# An antibody Fv against a Rikenellaceae sugar-binding protein

The target is a sugar-binding protein from Rikenellaceae, possibly a single domain of it. Its site spans a face of β-strands and nearby loops, with acidic, aromatic and basic patches.

Target sequence: MNRLFLLISTLLLTCGHLYADYPERGQQAKKHGKKLTVKEYKTTPDGKNKWVDHVEVYNAQGQLIEEREYGDYGRSLSWRSEYFYNSKGQLEKEIIYNERNKVSKVRKYEYDSNGVCTRRLNYGANGILNSYRQFEFTYE

Starting Fv: VH: EVQLVESGPSLVKPSQTLSLTCSVTGDSVTRGLWNWIRKFPGNKLEFMGYIYRHGGTYYKPSLKSRISITRDTSKNQYFLQLNSVTAEDTATYYCARLIHPRFQGPGGKAYWGQGTSVTVSS VL: DIQMTQTTSSLSASLGDGITISCRASQDIDNELNWYQQKPDGTVKLLIYYTSNLESGVPSRFSGSGSGTDYSLTISNLEQEDIATYFCQQTEDLPWTFGGGTKLEIK

Nothing here is measured in a lab: all structures are predicted, and each outcome is a model's assessment of the interface. Numbering runs sequentially along each chain rather than following an antibody scheme. Binder residues are marked heavy or light, and all others are the target's. Each variant is compared with the parent, the best design so far.

## The heavy loops and the strand face

Problem: What does heavy G56R + heavy R102H do?

Solution: The variant ranks better and becomes the parent. In CDR-H2, heavy Arg56 hydrogen-bonds to the backbone of His17 and Tyr19, where glycine had no steady contact. In CDR-H3, heavy His102 keeps the packing on Trp79 and Ile96 and the hydrogen bond to Ser81. It gives up a salt bridge with Glu94 but removes a positive charge near Arg107. Either substitution could explain the gain.

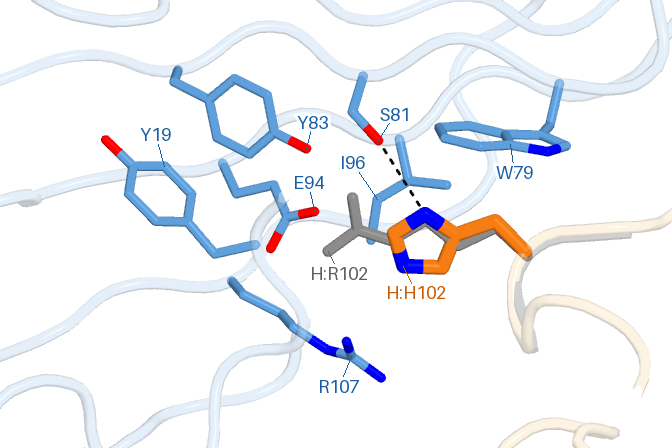
Heavy R102H near Trp79, Ile96 and Arg107, with the old side chain gray, the new one orange and target residues blue. Only one of the repeated predictions is pictured each time, with dashes for its possible hydrogen bonds; only those that persist from model to model count as bonds in the text.

Problem: How does heavy R53H + light D30F fare?

Solution: It ranks far worse. Heavy His53 still packs on the target's His54 and hydrogen-bonds to Glu67, but lacks arginine's salt bridge with Glu40. In CDR-L1, light Phe30 trades a salt bridge with Lys105 for packing on Asn130. Either lost charge pair may be responsible.

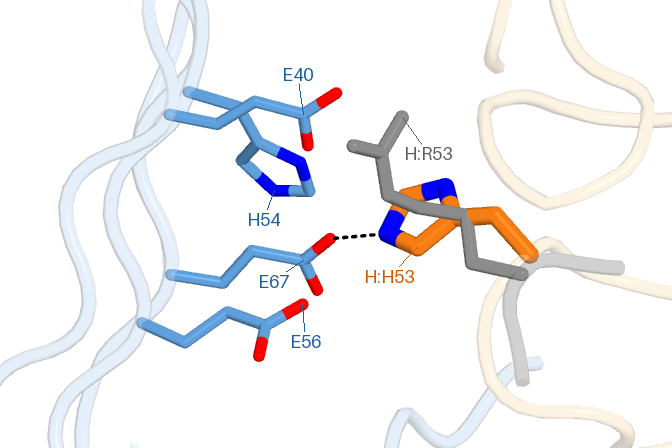
Heavy R53H beside the target's Glu40, His54 and Glu67.

Problem: What follows from heavy Y52R?

Solution: The ranking is far worse. Tyrosine's hydrogen bond to Glu67 gives way to a salt bridge with Asp21, and the pose shifts. Heavy His100 leaves Leu18, while heavy His102 loses Trp79 and Ser81. The tyrosine probably helps seat the neighboring loop.

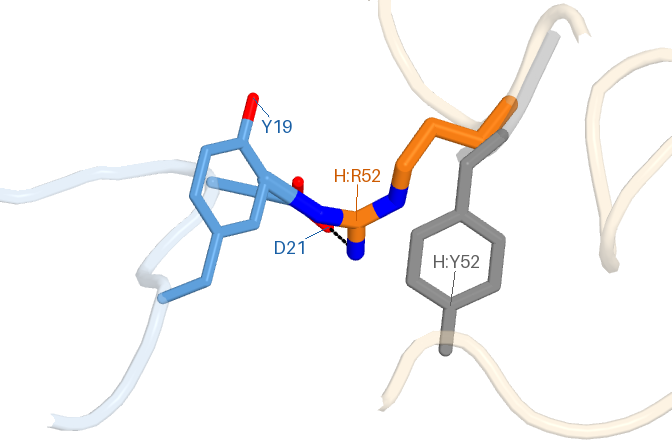
Heavy Y52R near Tyr19 and Asp21, with the parent laid onto the new pose.

Problem: What happens with heavy G105H?

Solution: This variant ranks worse. The CDR-H3 glycine only grazes Glu99, whereas histidine packs against it, and light Glu92 gains a salt bridge with Arg107. These added contacts do not explain the decline. The loop may need glycine's small size or backbone freedom.

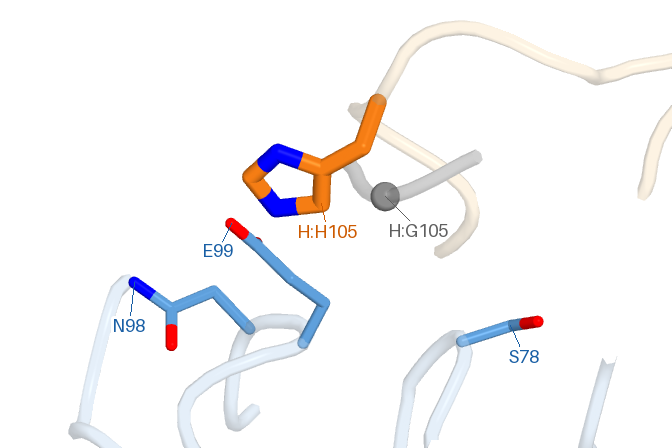
Heavy G105H beside Asn98 and Glu99.

## The acidic patch and the target's loops

Problem: Where does heavy R31M + light L94H rank?

Solution: It ranks worse. In CDR-H1, heavy Met31 packs on Glu40 and Lys42 and removes a like charge near Lys42. However, it cannot keep arginine's salt bridges with Glu40 and Asp53 or its hydrogen bond to the Tyr41 backbone. In CDR-L3, light His94 packs on Leu18, and that position's backbone hydrogen bond to Arg133 disappears. Polar losses on either chain could be the cause.

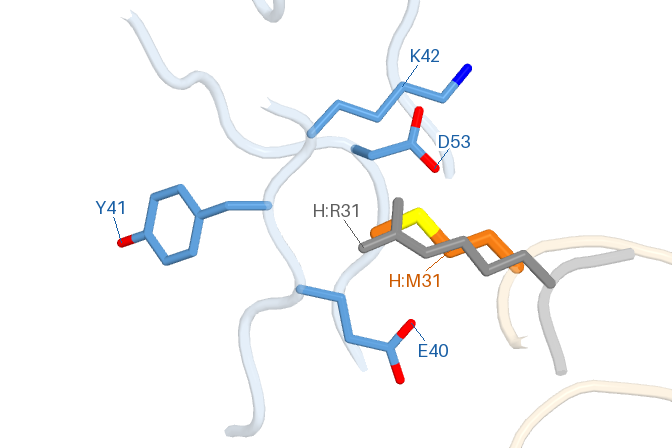
Heavy R31M among Glu40, Tyr41, Lys42 and Asp53.

Problem: What is the effect of heavy R56Y + heavy G105L?

Solution: The pair ranks worse. Heavy Tyr56 merely brushes Asp21, without arginine's hydrogen bonds to His17 and Tyr19, and heavy Leu105 packs on Asn98. The pose moves, separating heavy Tyr52 from Glu67 and heavy Phe103 from Ser78. This fits a preference for heavy Gly105, though neither substitution is isolated.

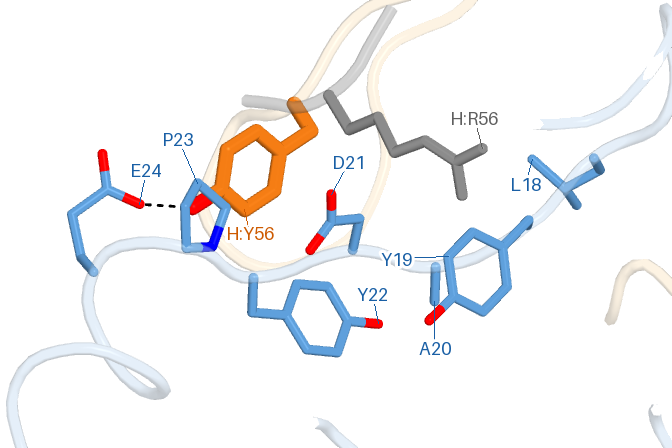
Heavy R56Y along the target's Leu18 to Glu24 stretch.

Problem: How does heavy H102E compare with the parent?

Solution: It ranks far worse. Glutamate forms a salt bridge with Arg107 and contacts His17, but abandons Trp79, Ile96 and Ser81 and sits near the like-charged Glu94. Heavy Gln104 also loses its hydrogen bond to Ser104. With opposite charges flanking this spot, a largely neutral ring that can pack seems the better fit.

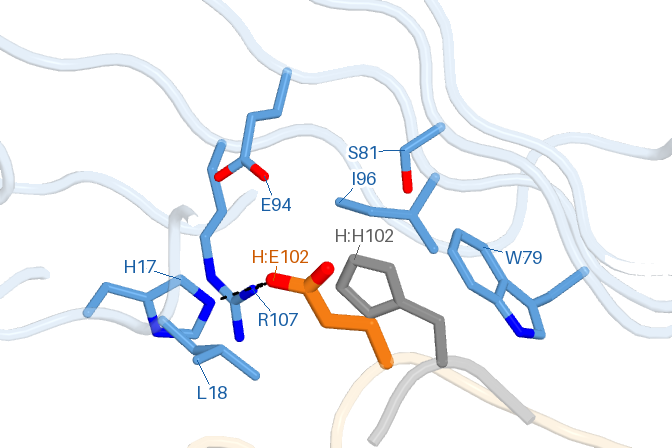
Heavy H102E among His17, Trp79, Glu94 and Arg107.

Problem: What does heavy Y50R change?

Solution: The variant ranks far worse, and the model cannot place it reliably. The parent's CDR-H2 tyrosine packs on Leu18. A flexible, charged arginine is probably a poor partner for that nonpolar side chain.

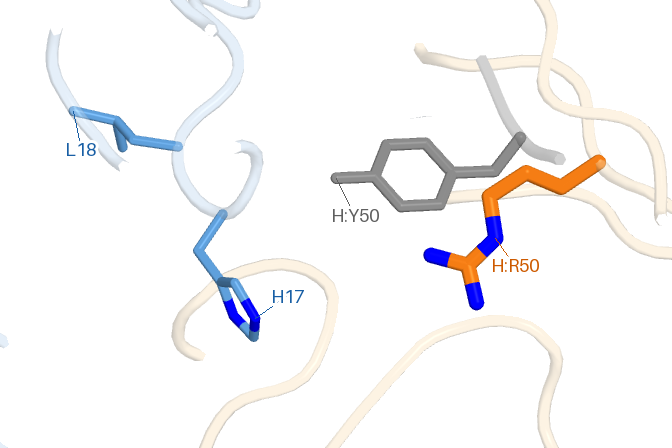
Heavy Y50R near His17 and Leu18.

Problem: What comes of heavy G105D?

Solution: The result is a far worse ranking. Aspartate presses against Glu99, which glycine hardly reaches, bringing negative charges together. Repulsion plausibly adds to the cost of replacing glycine, since the uncharged replacements fall less far.

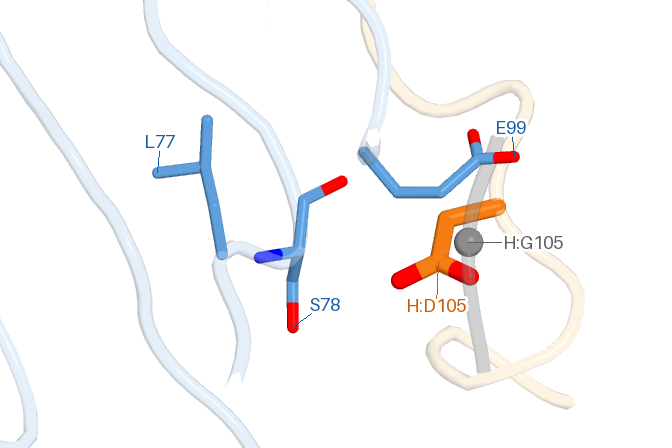
Heavy G105D beside Ser78 and Glu99.

Problem: How does heavy Y52H + light E92L perform?

Solution: It ranks far worse, with no dependable pose from which to read new contacts. In the parent, heavy Tyr52 hydrogen-bonds to Glu67, which a shorter histidine may not reach. Light Glu92 forms a salt bridge with Arg120 and a hydrogen bond to Asn122, neither of which a leucine side chain can make. Either change could unseat the binder.

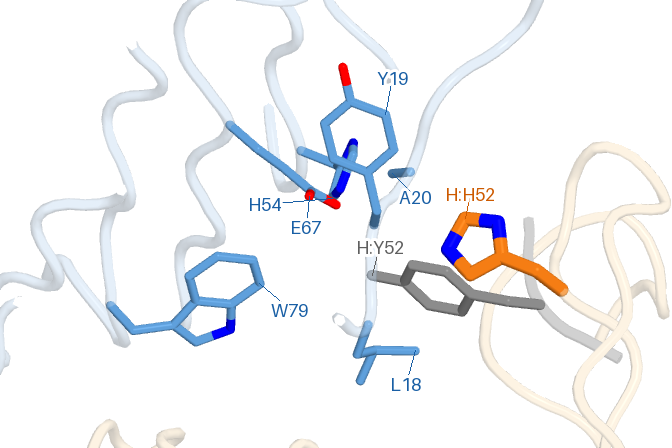
Heavy Y52H near Tyr19 and Glu67, with the variant laid onto the parent's pose.

## The basic patch and the heavy-chain side

Problem: What happens with light D28H + light D30Y?

Solution: The variant ranks worse. Light His28 packs on Asn130, as aspartate did. Light Tyr30 packs on Lys105, Asn122 and Asn130 and hydrogen-bonds to the Asn122 backbone, but the salt bridge with Lys105 is gone. Elsewhere, heavy His54 loses Glu56 and heavy His102 loses Ser81. Extra packing apparently fails to offset these losses.

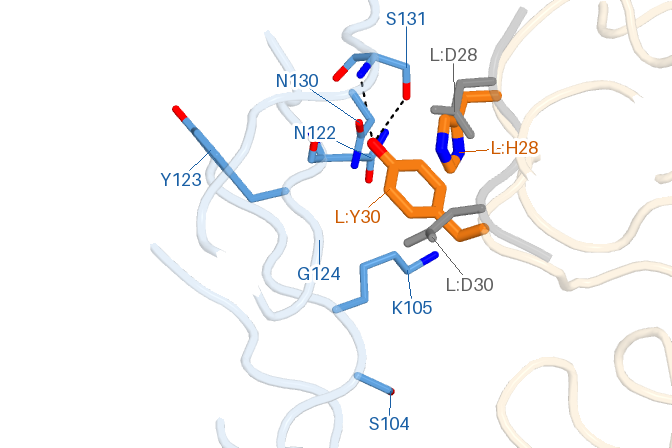
Light D28H + light D30Y near Lys105, Asn122 and Asn130.

Problem: What does heavy R31V + heavy P101R do?

Solution: It ranks far worse, and its placement is uncertain. Valine cannot reproduce the salt bridges from heavy Arg31 to Glu40 and Asp53. Heavy Arg101 puts a flexible, charged residue where a rigid proline packed on Leu18. Both are plausible costs, and their shares are unknown.

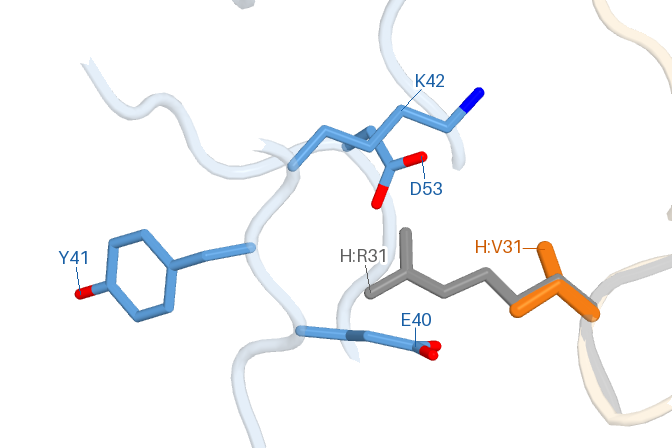
Heavy R31V near Glu40 and Asp53, with the variant laid onto the parent's pose.

Problem: How does heavy R56I + light E32D fare?

Solution: It ranks about the same, so the parent stays. Heavy Ile56 exchanges hydrogen bonds to the target backbone for packing on Ala20 and Tyr22. The shorter light Asp32 keeps the salt bridge with Lys105 but not with Arg107. Both changes may be tolerated, or their effects may cancel.

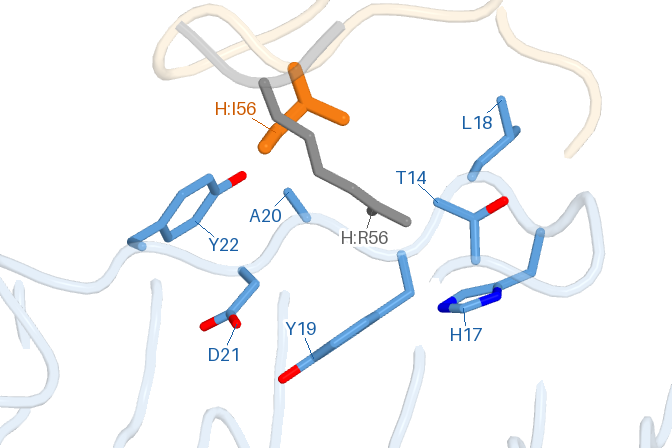
Heavy R56I beside Tyr19, Ala20 and Tyr22.

Problem: Where does light Y50E + light D93E land?

Solution: This pair ranks far worse. In CDR-L2, light Tyr50 only skims Lys105, and glutamate finds no lasting partner. Light Glu93 keeps the salt bridge with Arg133 but loses Arg120. The pose shifts, pulling heavy His102 from Trp79 and Ser81. Side-chain length may matter as well as charge at light 93, though light Y50E could also be responsible.

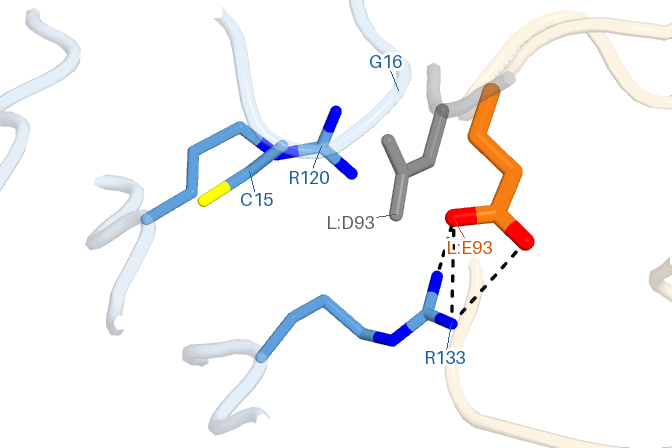
Light D93E near Arg120 and Arg133.

Problem: What is the effect of light E32Y?

Solution: The variant ranks better and becomes the parent. Tyrosine gives up salt bridges with Lys105 and Arg107 and packs on Lys105 instead. Light Gln27 gains a hydrogen bond to the Tyr132 backbone, and light Glu92 packs on Ser131. The ring may suit lysine's long carbon chain while easing charge crowding among the acidic light loops.

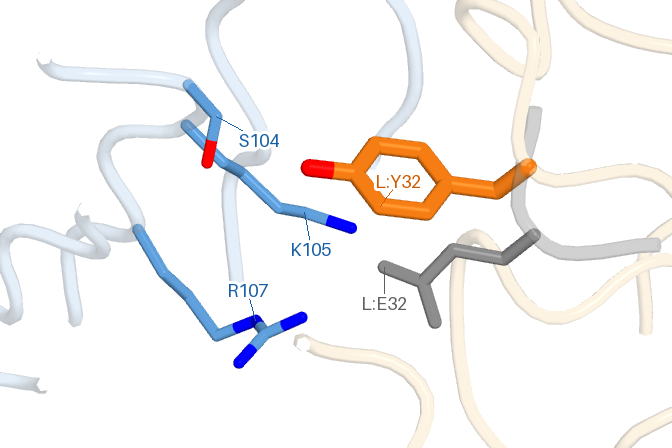
Light E32Y beside Lys105 and Arg107.

## The whole interface

The best design carries heavy G56R + heavy R102H + light E32Y. It ranks far better than the start, and its interface is predicted with confidence.

Final Fv: VH: EVQLVESGPSLVKPSQTLSLTCSVTGDSVTRGLWNWIRKFPGNKLEFMGYIYRHGRTYYKPSLKSRISITRDTSKNQYFLQLNSVTAEDTATYYCARLIHPHFQGPGGKAYWGQGTSVTVSS VL: DIQMTQTTSSLSASLGDGITISCRASQDIDNYLNWYQQKPDGTVKLLIYYTSNLESGVPSRFSGSGSGTDYSLTISNLEQEDIATYFCQQTEDLPWTFGGGTKLEIK

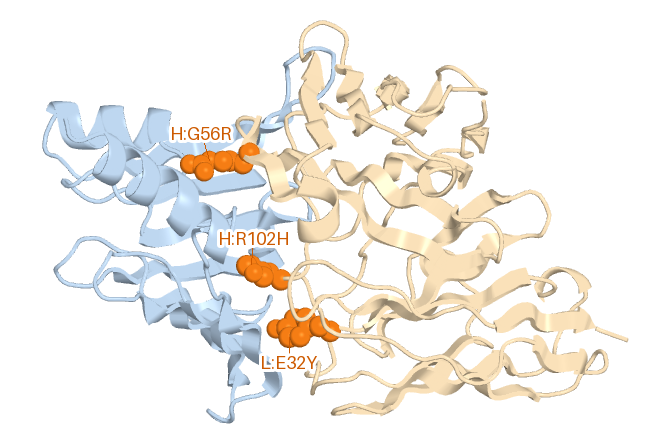
The final complex, with the target pale blue, the binder pale orange and side chains that differ from the start as orange spheres.

On the heavy chain, the predictions favor Tyr50 against the target's Leu18, and Tyr52 reaching its Tyr19 and Glu67. They favor heavy His102 and heavy Phe103 as rings against Trp79, and glycine at heavy 105 beside Glu99. Heavy Arg31 and heavy Arg53 supply positive charge to the patch around Glu40, though both are tested only in paired substitutions. Heavy 56 appears more tolerant, taking arginine or perhaps isoleucine.

On the light chain, the predictions favor Tyr32 packed on the target's Lys105. With less direct support, they favor keeping light Asp30 near Asn130, light Glu92 near Lys105 and light Asp93 near Arg120.

They argue against arginine at heavy 50 or 52, acids at heavy 102 or 105, and added bulk at heavy 105. A new salt bridge does not appear to be worth losing the packing on Trp79.